The target was a DUF2007 domain-containing protein from Actinomycetota.

Target sequence (residues cited without a chain label): MTTAEWQVLTALPHTIAVLLCGALRAEGLRAELERDALGVVYGLNSGGHATRVLVHPDDARPAFELLAELETPV

Starting antibody Fv (heavy chain HC and light chain LC, each numbered sequentially): VH: QVQLVQSGGGLVQPGGSLRVSCAASGFTFSNHAIDWVRQAPGKGFEWVGRSVSVGDGETTEYAASVRGRFTISRHTSEDLLYLELNTVKTEDTAVYFCARLARRESPGDSIRRGFDIWGQGTMVTVSS VL: DIQMTQSPSSVSASVGDRVIITCRASQGIRTYLAWYQQKPGRAPRLLIYDASTLHSGVPSRFSGRGSGTEFTLTINSLQPEDFATYYCQQGRGFRITFGGGTKVEIK

Predicted complex (target, then binder):
Amino acid sequence: MTTAEWQVLTALPHTIAVLLCGALRAEGLRAELERDALGVVYGLNSGGHATRVLVHPDDARPAFELLAELETPV
Amino acid sequence: QVQLVQSGGGLVQPGGSLRVSCAASGFTFSNHAIDWVRQAPGKGFEWVGRSVSVGDGETTEYAASVRGRFTISRHTSEDLLYLELNTVKTEDTAVYFCARLARRESPGDSIRRGFDIWGQGTMVTVSS
Amino acid sequence: DIQMTQSPSSVSASVGDRVIITCRASQGIRTYLAWYQQKPGRAPRLLIYDASTLHSGVPSRFSGRGSGTEFTLTINSLQPEDFATYYCQQGRGFRITFGGGTKVEIK
Repeated sequence: MTTAEWQVLTALPHTIAVLLCGALRAEGLRAELERDALGVVYGLNSGGHATRVLVHPDDARPAFELLAELETPV
Repeated sequence: QVQLVQSGGGLVQPGGSLRVSCAASGFTFSNHAIDWVRQAPGKGFEWVGRSVSVGDGETTEYAASVRGRFTISRHTSEDLLYLELNTVKTEDTAVYFCARLARRESPGDSIRRGFDIWGQGTMVTVSS
Repeated sequence: DIQMTQSPSSVSASVGDRVIITCRASQGIRTYLAWYQQKPGRAPRLLIYDASTLHSGVPSRFSGRGSGTEFTLTINSLQPEDFATYYCQQGRGFRITFGGGTKVEIK
């Protein structure tokens, strides 16, 4: 299975997407980044979400759980 | 078999710099978060920072007490992690450990959030 | 940061005793708590993660309980090799914090 077949977890500004991808990988979840081609070419954060965070389908549930946890600050 | 082996450290004057190294063996370094944790003599532990591989690079996080002074980097060998201590203070005197964050092994397993492999520790002494 | 408060700071016990160590978090940390054993001059050893799950190779006389802000480590029937310092560690936030430690000594 290639990352082209992975599930989009969310799309975020690039700096934040990198942090989320790191948090997912720290937990042992298979996560990768995919930059929006428009955002890369123009260097814009237009559309509000320039980078996709992809996860392997088998890791999708724990990945969504972690994302929800990070969106609920302690 | 699985281990983190540390080197470097020693005596440094306040305001100086030094580097501590951490080498992984027996596991794929790029698949794990590796943290630095320090223990001042006779004291408990203080987390220093974390490194996680992302793409061809890494993301790092630092404790407030060391941000701007310490740098964590993963070296070209992929299995080597550095902690660069700059502008050191006497309160940086400690044994520095690198530690591997445990990760779940199967989709149904619980999230661990603990350190399952520790290096042997490296003493850093900041003294005039 | 989330403050972790450990008690007692030390305990004197005999082989065969039950020892209970408490750790309190300044904010809710769900079950993201680990326990470590450290002997002098050594790196810590992971005992328990996720508040109650025993790490591989750790004797079953060690057990952990708790969630939220209150957690305990219990050593049933203390053995000679269990005289050490014990630390809790929270893993809820991005930044890890540890308790101050509990030294278990021979009575």

All structures and changes in binding were predicted computationally, and none was confirmed by measurement.

## Mutant 1

For HC S30→W, HC R113→G and LC R92→K, the predicted outcome was a loss of affinity relative to the starting design, the initial reference. Both arginines had formed salt bridges with target E69, and HC R113 also with E27, whereas HC S30 had only grazed R25. The mutant could not be placed reliably, so weakened charge pairing remained an inference.

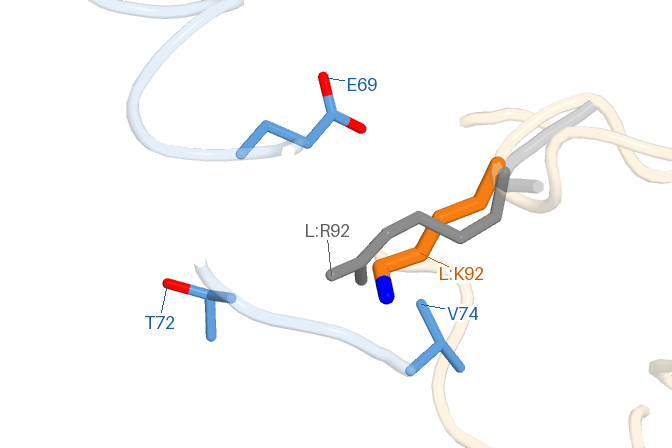
LC R92→K overlaid on the reference pose, with the old side chain gray, the new one orange and target E69, T72 and V74 blue. Dashes in these pictures mark polar contacts in a single prediction; the text goes by what most predictions agree on, which may be fewer bonds.

## Mutant 2

The binder was altered by HC R104→V, and its modelled grip loosened. The arginine had rested against target L29 and P62. No dependable pose emerged for valine, which may have been too short to reach them.

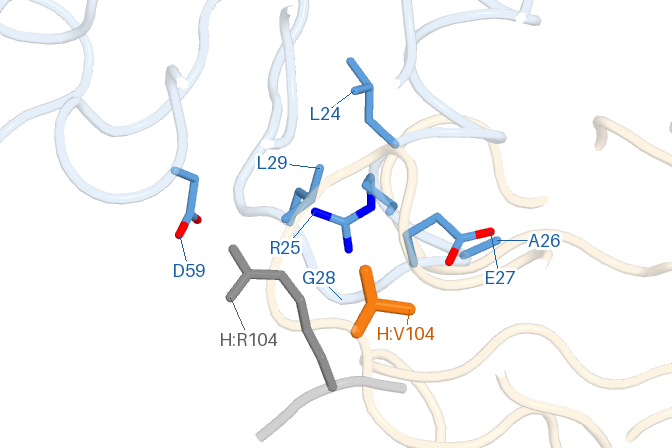
HC R104→V overlaid on the reference pose, near target E27, G28, L29 and D59.

## Mutant 3

Following HC R113→P, LC G28→L and LC F94→V, the complex was predicted to be less stable. The mutations removed the arginine paired with target E27 and E69 and the ring lying against L70, while LC G28 had made no lasting contact. Either removal could have mattered, but the new geometry was uncertain.

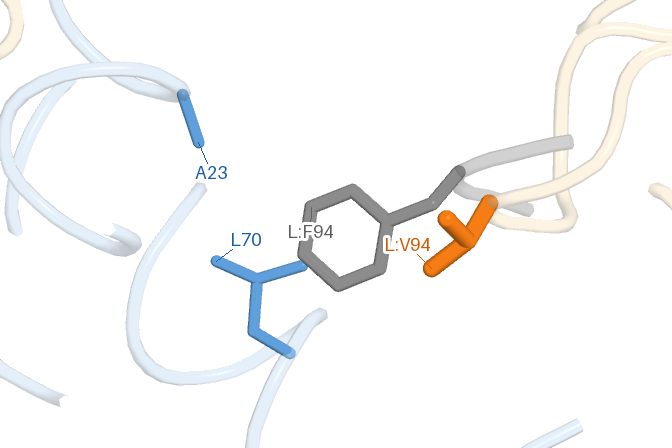
LC F94→V overlaid on the reference pose, near target A23 and L70.

## Mutant 4

After HC R104→E, computed binding was worse than that of the reference, with no convincing pose. Glutamate, like valine, probably failed to reproduce the long arginine's packing against target L29 and P62. Its negative charge may also have been unwelcome near target E27 and D59.

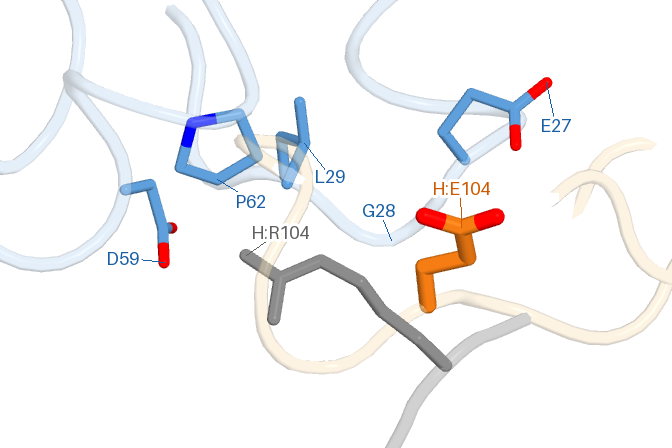
HC R104→E overlaid on the reference pose, near target E27, L29, D59 and P62.

## Mutant 5

Given LC R95→M, predicted binding rose. Neither side chain at this CDR-L3 position touched the target consistently, so the contacts did not explain the gain. The mutant became the reference.

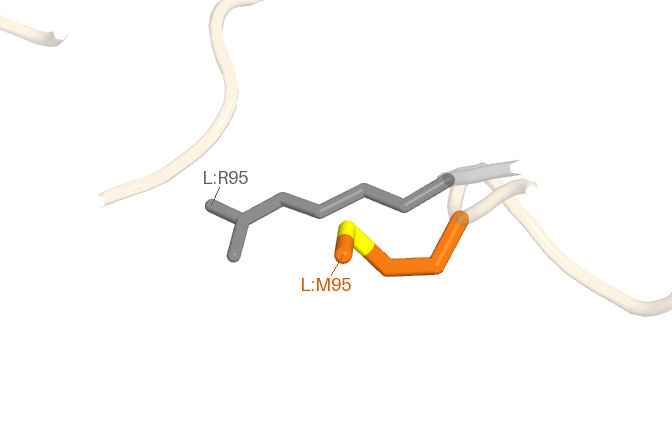
LC R95→M, with no target residue near enough to be drawn.

## Mutant 6

For HC S53→D, HC T59→N and HC R103→L, the prediction was a large loss of affinity. HC S53 had made a backbone hydrogen bond to target R25, HC T59 had skimmed V18, L19 and G22, and HC R103 had leaned on G28. Without a trustworthy pose, the loss could not be apportioned.

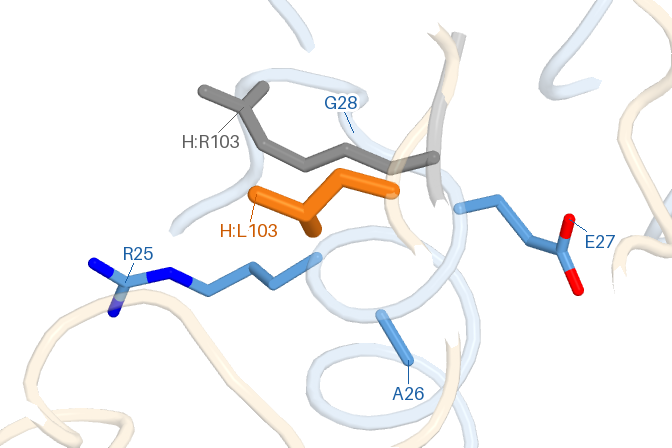
HC R103→L beside target R25, A26, E27 and G28.

## Mutant 7

Introducing HC L101→G, LC Y32→L and LC F94→S greatly loosened the predicted grip. HC L101 had covered target A26, LC Y32 had hydrogen-bonded to E69, and LC F94 had lain against A23 and L70. The new arrangement was unresolved, but the smaller side chains plausibly sacrificed much of this packing, and leucine lacked the hydroxyl.

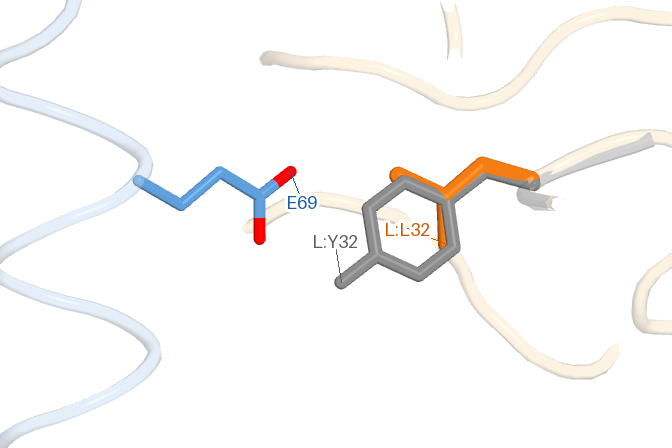
LC Y32→L overlaid on the reference pose, near target E69.

## Mutant 8

Following HC G57→E, HC L101→Y and HC I111→L, the modelled complex was more stable. HC E57 hydrogen-bonded to target H14 and met V18, where glycine had made no regular contact. In CDR-H3, HC Y101 kept the packing on A26 and added a hydrogen bond to E27, a combination suited to a ring bearing a hydroxyl.

HC L111 settled against E27, which isoleucine had only brushed, while HC R113 ceased to pack there. LC R92 and LC F94 gained packing with E69 and L19, respectively. No mutation could be credited alone, and all three entered the reference.

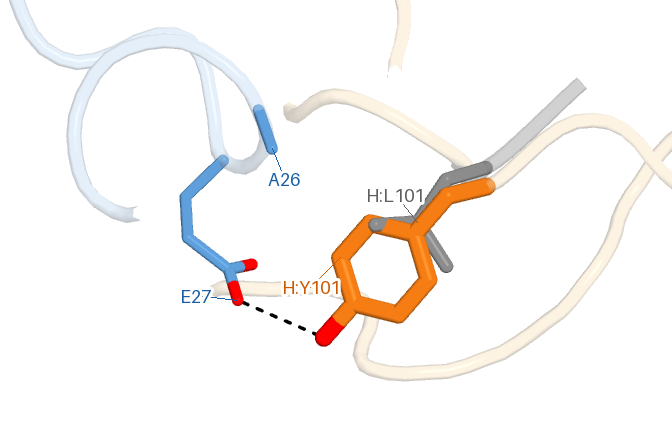
HC L101→Y beside target A26 and E27.

## Mutant 9

After HC V54→T, HC E57→D and LC R92→L, predicted binding fell below that of the reference. The more polar threonine kept target C21 but traded hydrophobic V18 and L33 for R25. Aspartate, one methylene shorter than glutamate, lost the hydrogen bond to H14, and leucine retained E69 but not V74. Any of these losses could have contributed.

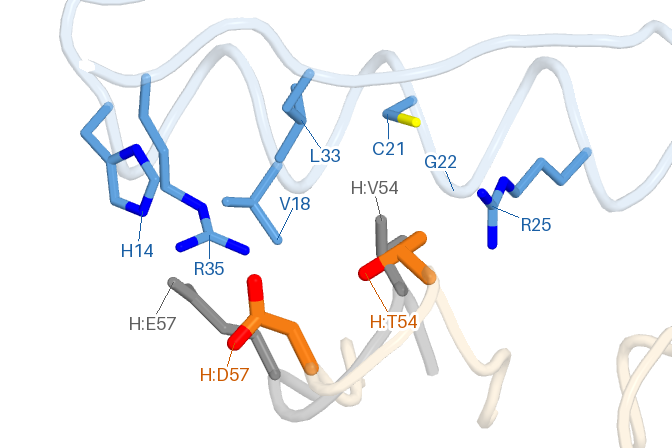
HC V54→T and HC E57→D near target H14, V18, C21, R25 and L33.

## Mutant 10

Given HC A33→L, HC Y101→W and HC R103→Y, computed binding dropped sharply. Tryptophan still hydrogen-bonded to target E27 but no longer packed against it or A26. HC Y103 kept G28 but lost E27 and the hydrogen bond to the R25 backbone. HC L33 gained contact with A26, although its bulk, together with the tryptophan's, may have crowded the site.

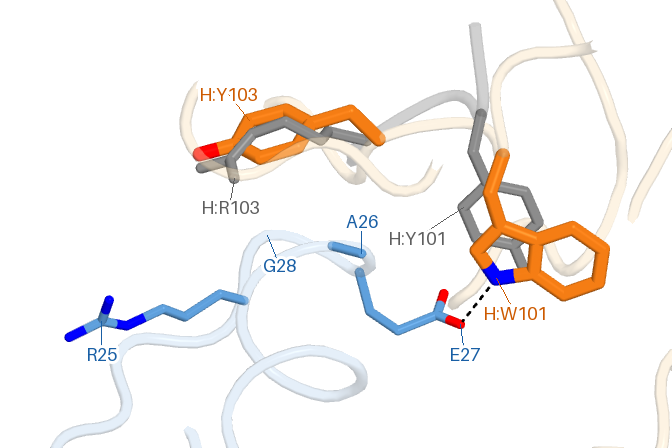
HC R103→Y and HC Y101→W beside target R25, A26, E27 and G28.

## Mutant 11

For HC S53→D, HC P107→Q and LC Y32→F, the predicted outcome was essentially unchanged affinity. HC D53 turned a glancing contact with target R25 into a backbone hydrogen bond, and HC Q107 met target D58, where proline had skimmed R30. Lacking the hydroxyl, LC F32 largely withdrew from E69. These effects may have cancelled, and the reference was retained.

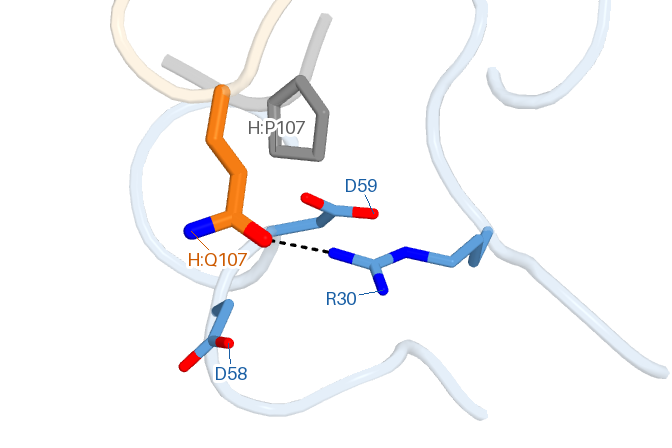
HC P107→Q near target R30, D58 and D59.

## Mutant 12

The binder was altered by HC S53→A, HC R103→Y and LC F94→H, and its expected grip weakened greatly. HC S53 had scarcely met the target, but HC R103 had bonded to the R25 backbone and LC F94 had covered L19, A23 and L70. Polar histidine probably suited that hydrophobic patch poorly, and losing the arginine may also have hurt, though no reliable pose was available to show either.

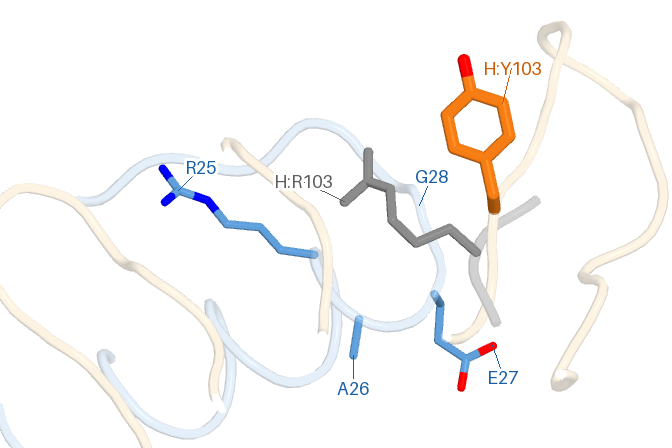
HC R103→Y beside target R25, A26, E27 and G28.

## Mutant 13

Following HC S53→D, HC T59→D and HC E105→Q, the complex was computed to be more stable. HC D53 again made the backbone hydrogen bond to target R25, and packing at HC position 59 shifted from L19 to V18. HC position 105 had no persistent contact before or after. Since HC S53→D had also appeared in mutants 6 and 11, the gain probably depended on its companions. All three were carried forward.

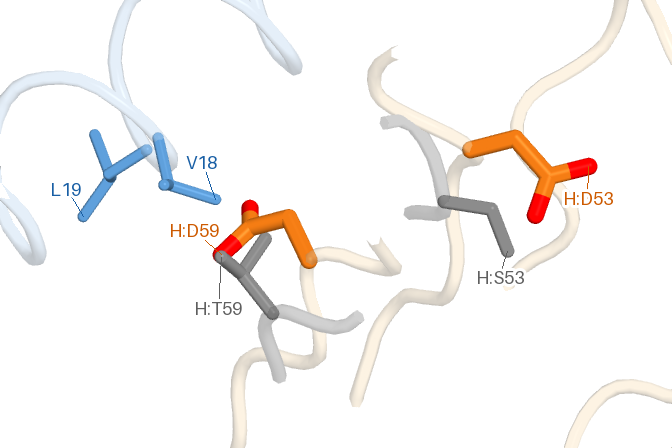
HC T59→D and HC S53→D with target V18 and L19.

## Mutant 14

After HC I34→M, HC A102→L and LC G93→V, predicted binding was on par with that of the reference, which was kept. The heavy-chain positions remained marginal to the interface. LC V93 preserved a backbone hydrogen bond to target E69 and added hydrophobic contact with L66 and L70. Salt bridges formed from HC R113 to E27 and from LC R30 to E65, but HC R103 lost its bond to the R25 backbone, perhaps offsetting these gains.

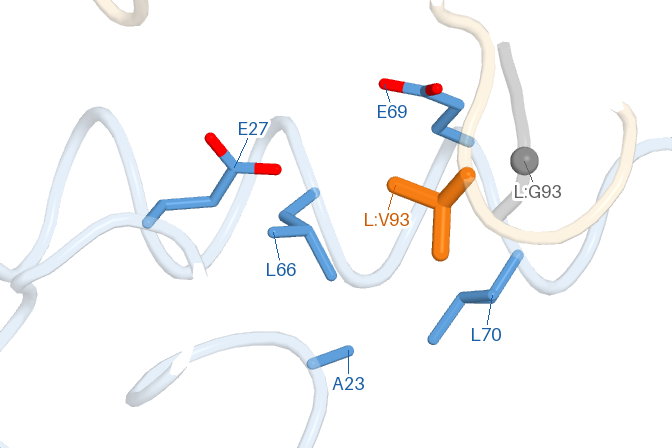
LC G93→V near target L66, E69 and L70.

## Mutant 15

Given HC A33→G, HC G55→A and LC Q27→G, modelled binding fell steeply, and no clear pose was found. HC A33 had sat against target A26 and LC Q27 against V74, while HC G55 had just reached R25. The new glycines may have cost packing and loop rigidity, and alanine may have strained CDR-H2.

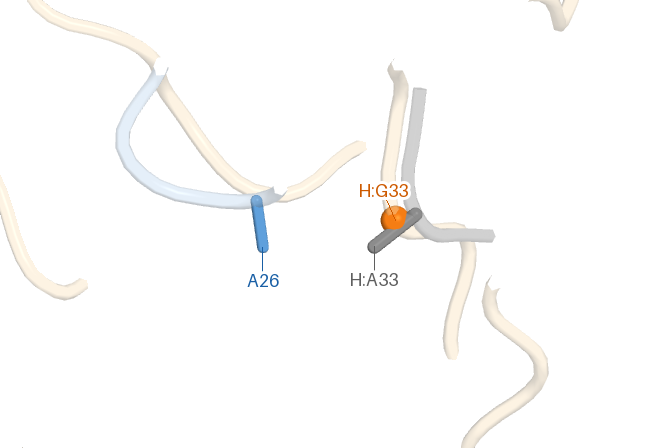
HC A33→G beside target A26.

## Mutant 16

For HC E58→V, HC S106→K and LC G93→V, the predicted outcome was a gain of affinity. Neither heavy-chain position engaged the target steadily before or after. Unlike in mutant 14, LC V93 lost the backbone hydrogen bond to E69 and held no other contact. The contacts thus left the gain unexplained, although a more positive binder may have suited this acidic target. All three mutations were retained.

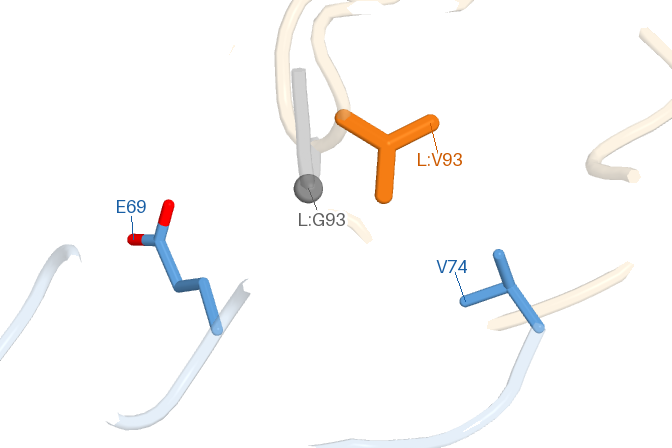
LC G93→V near target E69 and V74.

## The final design

Mutant 16 was the best design overall and was predicted to bind far better than the starting Fv. It combined LC R95→M and G93→V with HC S53→D, G57→E, E58→V, T59→D, L101→Y, E105→Q, S106→K and I111→L.

Final sequence: VH: QVQLVQSGGGLVQPGGSLRVSCAASGFTFSNHAIDWVRQAPGKGFEWVGRSVDVGDEVDTEYAASVRGRFTISRHTSEDLLYLELNTVKTEDTAVYFCARYARRQKPGDSLRRGFDIWGQGTMVTVSS VL: DIQMTQSPSSVSASVGDRVIITCRASQGIRTYLAWYQQKPGRAPRLLIYDASTLHSGVPSRFSGRGSGTEFTLTINSLQPEDFATYYCQQGRVFMITFGGGTKVEIK

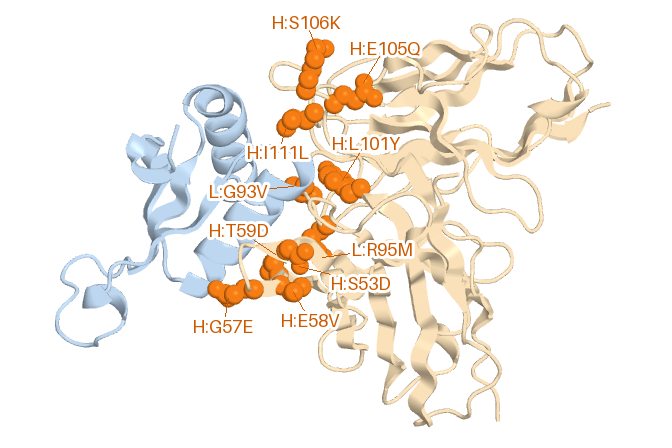
The final complex, with the target pale blue, the binder pale orange and side chains differing from the start as orange spheres.

The predictions favored a CDR-H3 that combined packing with hydrogen bonding along target R25 to L29. Tyrosine at HC 101 and leucine at HC 111 met E27, while long, positive arginines at HC 103, 104 and 113 engaged the R25 backbone, target D59 and E69, respectively. Around this core, the favored design had a small alanine at HC 33 against A26, a hydrophobic valine at HC 54 against V18, C21 and L33, and a glutamate at HC 57 long enough to reach H14. Aspartates at HC 53 and 59 met R25 and V18, and an aromatic ring at LC 94 covered L19 and L70.

The predictions argued against replacing those arginines or LC F94, resizing HC A33, placing glycine or tryptophan at HC 101, making HC V54 polar or shortening HC E57. Only the preference for HC R104 was isolated by single mutations, and the other cautions were inferred from combinations.